Reshaping a minibinder for a TrpR-like protein

The target is a TrpR-like protein of the YerC/YecD family from Candidatus Shapirobacteria, possibly a single domain of it. The site is its C-terminal helix and the short tail beyond.

Target sequence: MIKVMQLSKRKVISKTPNQFFNFLYQLVADIRNPREAESLLKDLLKPVELKMVARRLAVVYWLDQNRSYNEIKKGLSVSTATVATLAKQLKEKKGFAIALEKIKAEEWAGRWAQKISHKFKIRP

Starting binder, 67 residues: EESEERREKEEKVREGVMRVYRRLRAFILDQLEEGEISAEEAERMDREAFREVEELLRFFLDEIRAQ

Co-folded model of the target and the binder:
Amino acid sequence: MIKVMQLSKRKVISKTPNQFFNFLYQLVADIRNPREAESLLKDLLKPVELKMVARRLAVVYWLDQNRSYNEIKKGLSVSTATVATLAKQLKEKKGFAIALEKIKAEEWAGRWAQKISHKFKIRP
Amino acid sequence: EESEERREKEEKVREGVMRVYRRLRAFILDQLEEGEISAEEAERMDREAFREVEELLRFFLDEIRAQ
């Protein structure tokens, strides 16, 4: 009978005041370490939602690594349409480009930290 | 101008090297918390980590400035 009433309810809820979007953006920008980020994300997102977000990031990461669509589909259990959509978004918008830049910087730092940390283990 | 581009490259190197140091400190602190090293050893490792990171920074800055 009234699925329209459920849609109306969601429509009203979807008008979240701008201040809460700004709080969210500011909060993400203030996080300084992975442990704090994990705690926050696990409280904000249900486990399924967190997995979906991580999977989208993984698709984008593999696209940047020039993996084929077929390889991505098999490895991450996603559709061709999903991969194509994310590939377009990566090329046309800044969000994933920013994410990849940060990930690559962290990977670079990890490689150097690994090399330097070997000196601690070898030192008599 | 070209000096602005150089300044941006140098800032990225500084940020990247800061990430290296942050990871090394985290490793040292984890070892200390697990009881694998003493506070004295952690301090020595931190000084060495800082020295290594400083050398890394100098190396990459010299590379940019030579271009």

The site opens with the target's charged E101, K102 and E106, continues past small A105, A109, G110 and A113 and bulky W108, W112, I116 and F120, and ends at P124. The binder meets it with two helices. Residues numbered above 100 are always the target's, and every change is to the binder.

All structures and binding effects here are computed predictions, and none is measured. Each design modifies the best one so far, called the baseline.

1. The first design combines R19→P, I28→D, E48→D and F60→Q. R19 lies on A105 and A109 and pairs with E106, I28 and E48 touch F120, and F60 covers W108 and W112. Predicted call: much weaker binding. No reliable pose emerges. Proline probably disrupts the first helix, while polar replacements for I28 and F60 would suit their aromatic partners poorly.

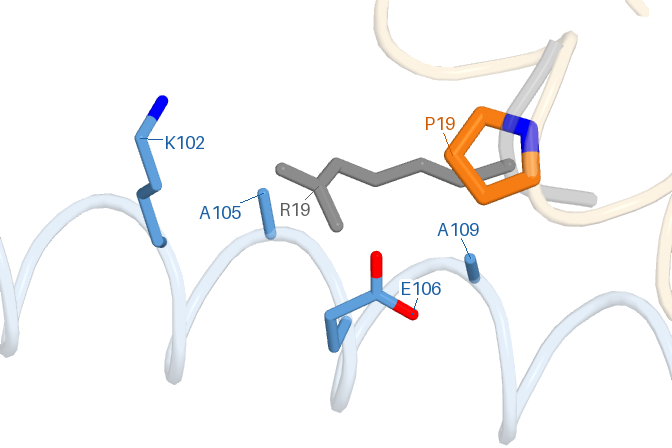
R19→P near the target's K102, A105, E106 and A109, with the old side chain gray, the new one orange and target residues blue. Here and below, any dashes link polar atoms that lie close in one sampled model; the text counts only contacts that most of the models share.

2. Next come R19→K, L24→F and A49→V. R19 pairs with E106, L24 sits against A113, I116 and S117, and A49 grazes F120. Binding drops sharply, per the model. K19 keeps the salt bridge, F24 extends to I122 and P124, and V49 meets F120. However, V20 loses both tryptophans and E15 loses K102. The larger side chains may be levering the helices out of position.

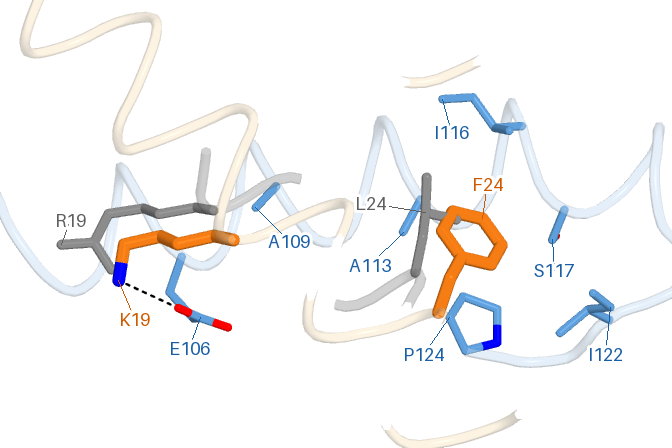
L24→F and R19→K with the target's E106, A109, A113, I116, S117, I122 and P124.

3. This design carries V20→A, E40→A, E48→L and E52→A. V20 contacts W108, A109, W112 and A113, E40 has no regular partner, E48 touches F120, and E52 lies on I116 and pairs with K119. Versus the baseline, the variant is predicted to bind far more weakly. Its placement is uncertain. Removing the K119 salt bridge while thinning the central packing could be responsible, but no single change can be blamed.

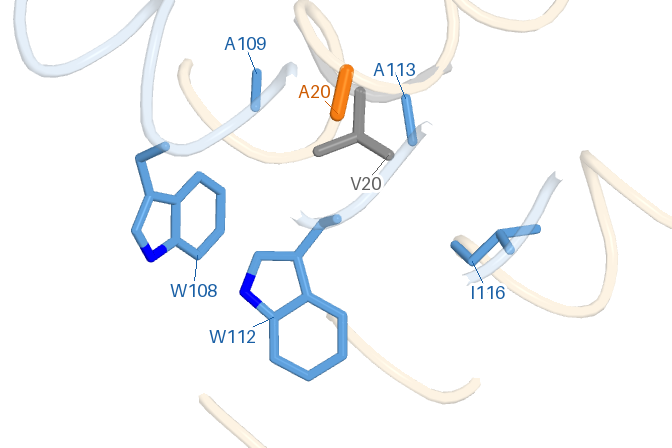
V20→A, laid onto the earlier design's pose, with the target's W108, A109, W112, A113 and I116.

4. Now consider V17→A, R23→K, A49→S and F60→H. V17 and A49 only brush W108 and F120 respectively, R23 pairs with E106 and crosses A109, G110 and A113, and F60 covers both tryptophans. The predicted call is about the same binding, so the baseline stays. K23 preserves arginine's contacts, suggesting that either long, positive side chain serves. H60 retains only W108, while F27 and Q31 gain contacts toward the tail, perhaps compensating.

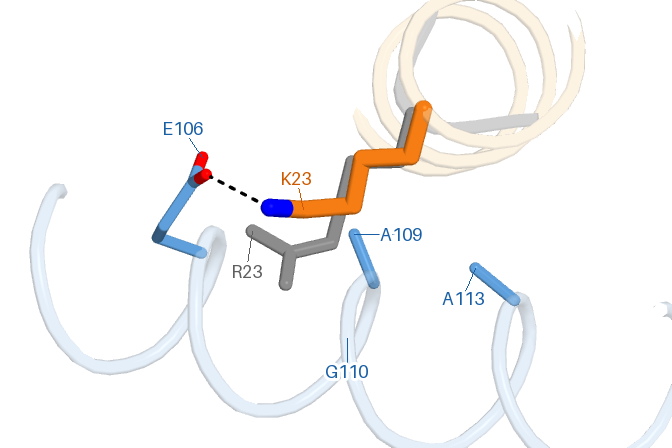
R23→K beside the target's E106, A109, G110 and A113.

5. Here the changes are K12→F, G16→V and M18→R. K12 forms a salt bridge with E101, G16 hardly reaches W108 and A109, and M18 makes no lasting contact. Binding rises, per the model, and all three changes enter the baseline. F12 lies across E101, K104, A105 and W108, and V16 fills in against A105, W108 and A109, while R18 has no partner. Burying this patch likely outweighs the lost salt bridges to E101 and K102, and V20 and F60 leaving W108. Credit cannot be divided among the changes.

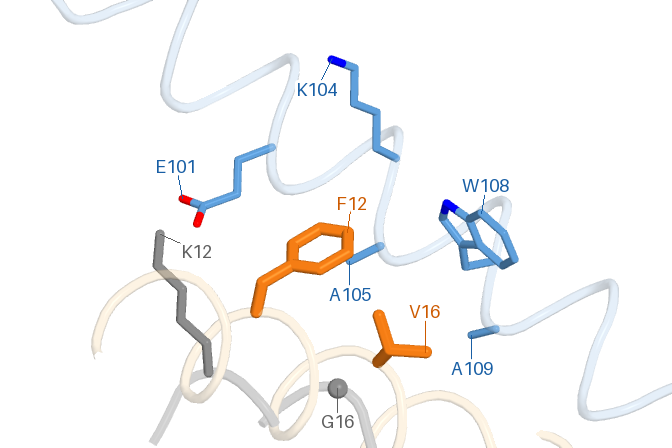
K12→F and G16→V at the target's E101, K104, A105, W108 and A109.

6. The next variant has F12→K, R22→K and E36→D. F12 covers the patch from E101 to W108, R22 skims E106, and E36, in the binder's loop, has no partner. It is expected to bind more weakly than the baseline. K12 restores the E101 salt bridge but gives up the ring's packing. Since K22 merely grazes the target's R32 and D36 stays free, position 12 is the likeliest cause.

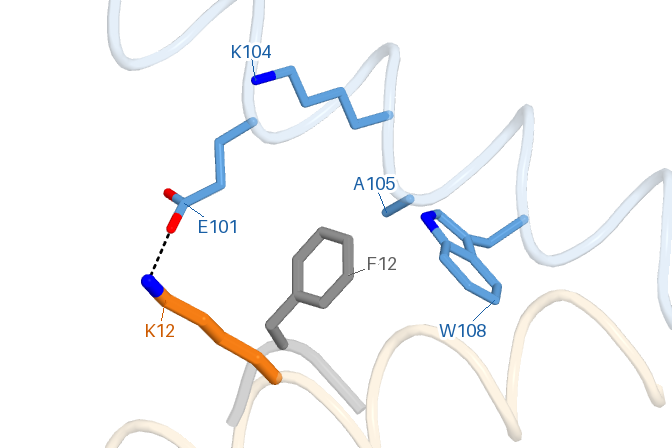
F12→K with the target's E101, K104, A105 and W108.

7. Take F27→R, Q31→N, E52→S and V53→I. In this baseline F27 rests on I122, Q31 brushes it, E52 engages I116 and K119, and V53 has no stable contact. Predicted call: reduced binding. R27 hydrogen-bonds to S117 but leaves I122, and S52 keeps I116 but loses K119. N31 just reaches R123, and I53 adds no contact. The hydrogen bond apparently fails to repay the lost packing and charge pairing.

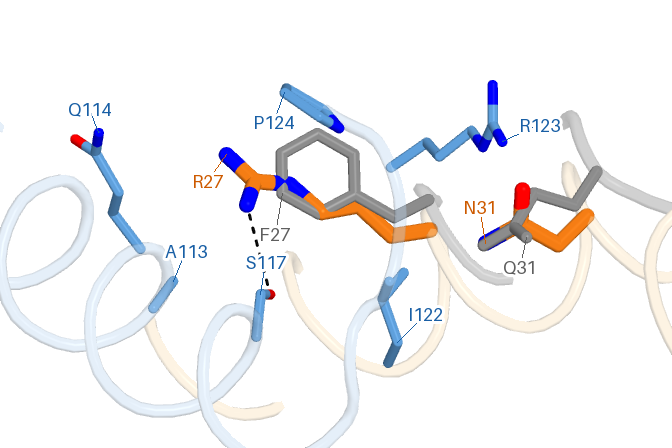
F27→R and Q31→N near the target's A113, S117, I122, R123 and P124.

8. This design tries V16→A, R23→D, I28→A and E52→Y. V16 sits on A105, W108 and A109, R23 and E52 pair with E106 and K119, and I28 is now unengaged. Modelled binding falls steeply. No dependable pose remains. Both salt bridges are removed, and D23 would put negative charge beside E106, a plausible source of repulsion.

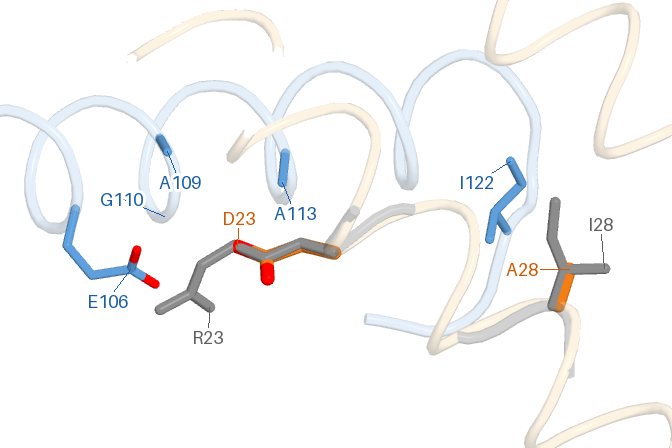
R23→D and I28→A, laid onto the earlier design's pose, with the target's E106, A109, G110, A113 and I122.

9. Then come V20→A, R23→E, L24→A and E36→Y. V20 touches A109, W112 and A113, R23 pairs with E106, L24 meets A113, I116 and S117, and E36 is free. Against the baseline, predicted binding is far weaker. The model cannot settle on a complex. An acid again faces E106, and shortening positions 20 and 24 together probably hollows out the interface.

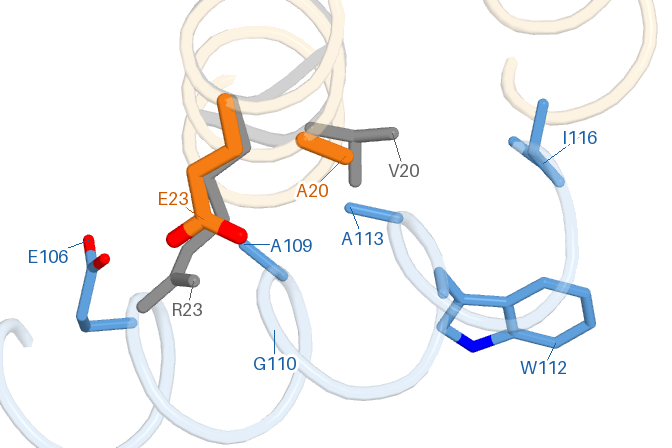
R23→E and V20→A, laid onto the earlier design's pose, with the target's E106, A109, W112, A113 and I116.

10. Look next at F12→I, V16→F, V20→I and F60→Y. F12 and V16 share A105 and W108, V20 faces A109, W112 and A113, and F60 touches W112. The predicted call is a large loss. There is no trustworthy pose to inspect. The target's alanines let a helix approach closely, so extra bulk at 16 and 20 may prop the helices apart.

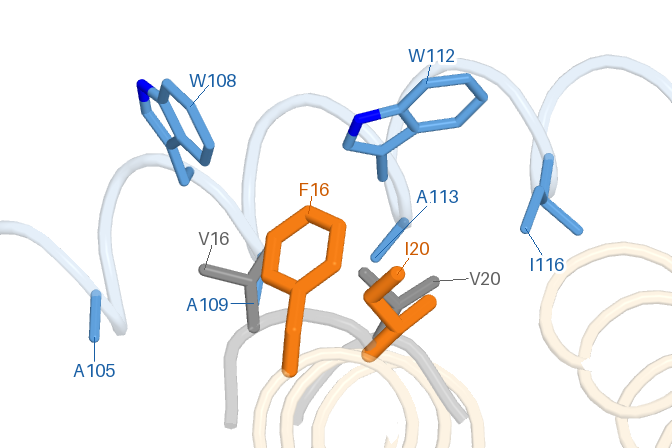
V20→I and V16→F with the target's A105, W108, A109, W112 and A113.

11. Here we have R23→A, L24→M, Q31→S and V53→L. R23 bridges to E106, L24 lies on A113, I116 and S117, Q31 grazes I122, and V53 lacks a partner. Binding drops heavily, per the model. The binder's position becomes unclear. Alanine supplies neither arginine's charge nor its reach across G110, and flexible methionine may fit less snugly than leucine.

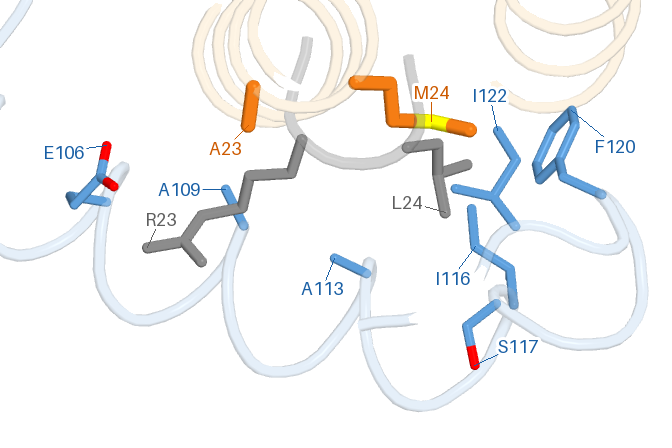
L24→M and R23→A near the target's E106, A109, A113, I116 and S117.

12. This variant brings E15→V, V20→F, L24→K and M45→L. E15 skims A105, V20 and L24 flank A113, and M45 has no consistent contact now. Compared with the baseline, it is predicted to bind much more weakly. No convincing complex forms. F20 probably crowds the middle, while K24 would bury a charge near nonpolar I116.

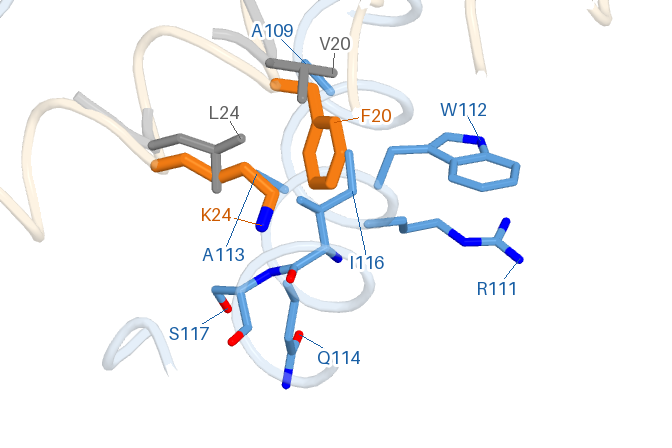
V20→F and L24→K, laid onto the earlier design's pose, with the target's A109, W112, A113, I116 and S117.

13. Next are V20→Y, R23→Y and E36→D. V20 and R23 both touch A109 and A113, R23 also pairs with E106, and E36 is unengaged. Predicted call: greatly reduced binding. The pose is unresolved. Two large rings likely fit badly against this flat stretch, and tyrosine cannot replace the salt bridge.

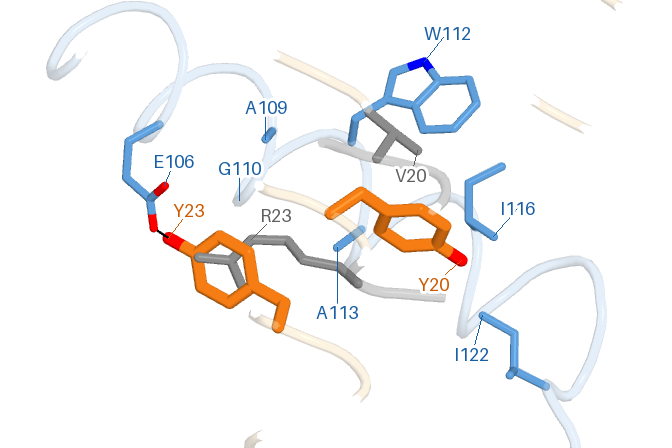
R23→Y and V20→Y with the target's E106, A109, G110, W112 and A113.

14. This design tests F12→L, R22→V, I28→V and M45→A. F12 spans E101, K104, A105 and W108, R22 brushes E106, and the other two have no firm contacts. Binding declines steeply, per the model. L12 only grazes E101, and V22 has no partner. At the far end, V28 brushes I122, A45 settles on it and F27 gains S117, evidently to little benefit. Position 12 seems to need a broad ring more than mere hydrophobicity.

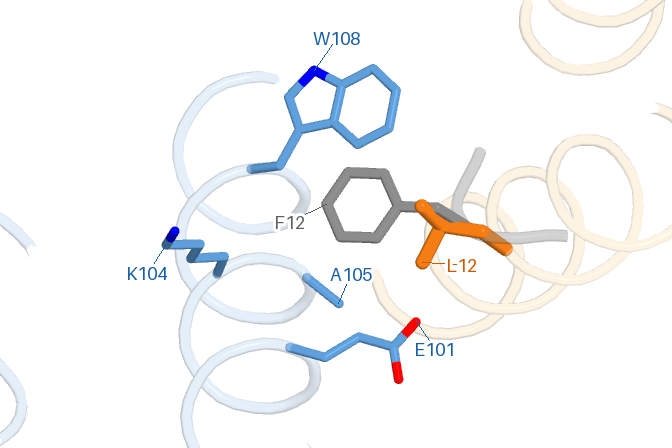
F12→L beside the target's E101, K104, A105 and W108.

15. Now take V13→M, E15→D, V20→A and Q31→M. V13 has no partner, E15 and Q31 lightly touch A105 and I122 respectively, and V20 contacts A109, W112 and A113. The variant is predicted to bind tighter than the baseline, and all four changes carry forward. D15 forms a salt bridge with K102, M31 lies along I122 and R123, and E36 reaches R123. M13 stays free, A20 keeps only A109, and R23 loses A109. A smaller residue at 20 may let both ends seat better. V20→A also appears in designs 3 and 9, so their predicted losses probably depend on the accompanying changes.

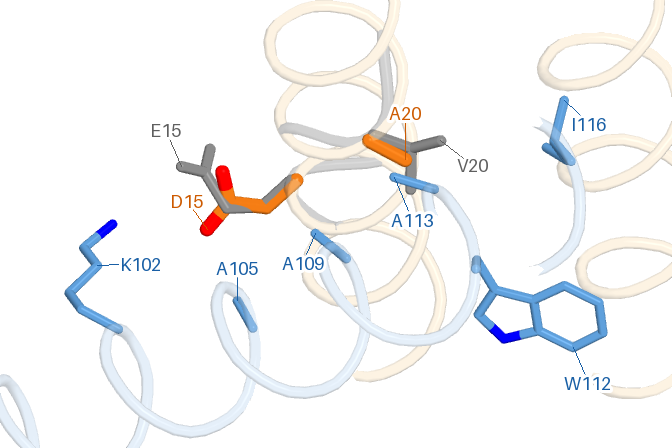
V20→A and E15→D with the target's K102, A105, A109, W112 and A113.

16. Consider F12→K, M45→Y and V53→I. F12 now rests on E101, K104 and A105, M45 skims F120, K121 and I122, and V53 brushes I116. The predicted call is a large drop in binding. K12 pairs with E101, Y45 meets F120 and I122, and I53 meets I116, but D15 loses K102 and M31 loses R123. As in design 6, lysine looks a poor substitute for the ring, and added bulk on the second helix may also shift the binder.

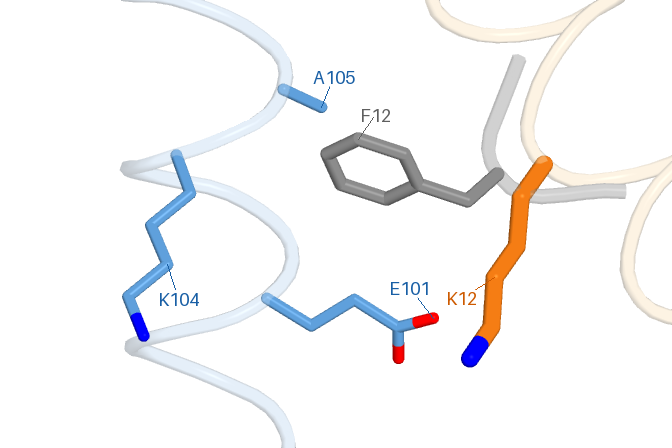
F12→K near the target's E101, K104 and A105.

17. This design makes F12→W, V16→A and A49→T. F12 covers E101, K104 and A105, V16 contacts A105, W108 and A109, and A49 is unengaged. Binding drops, per the model. W12 adds W108 and a hydrogen bond to the E101 backbone, T49 grazes F120 and I122, and V17 and L56 gain W108. Yet both position 16 and R19 lose A109. A looser fit there may matter, though the contacts do not clearly explain the result.

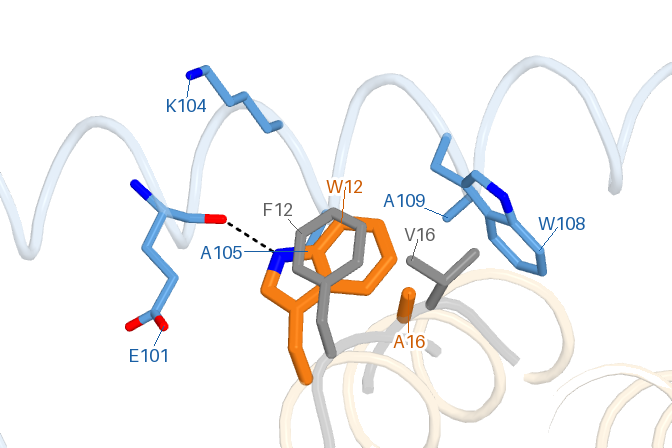
F12→W and V16→A with the target's E101, K104, A105, W108 and A109.

The best overall is design 15, which has a confidently modelled interface and is predicted to bind better than the start. It carries K12→F, V13→M, E15→D, G16→V, M18→R, V20→A and Q31→M.

Final sequence: EESEERREKEEFMRDVVRRAYRRLRAFILDMLEEGEISAEEAERMDREAFREVEELLRFFLDEIRAQ

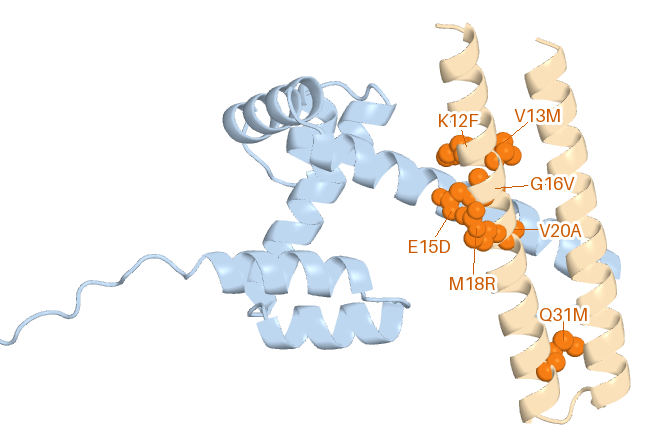
The final complex, with the target pale blue, the binder pale orange and side chains that differ from the start as orange spheres.

Because changes always come in groups, preferences at single positions are inferences. The predictions favor a first binder helix lying close along the target, with phenylalanine at 12 over E101, K104 and A105, valine at 16 against W108 and A109, a small residue at 20, and leucine at 24 against A113, I116 and S117. Hydrophobic F27, I28 and M31 cover the tail around I122, while the second helix's L56 and F60 cover W112.

They also favor matched charges around that core: long, positive side chains at 19 and 23 for E106, and acids at 15 for K102, at 52 for K119, and at 34 and 36 for R123. The things to avoid appear to be proline within the helix, lysine or an aliphatic residue at 12, rings at 16 or 20, replacing L24, and removing the charge at 23 or 52. Extra contacts elsewhere seem to help little when the close central fit is disturbed.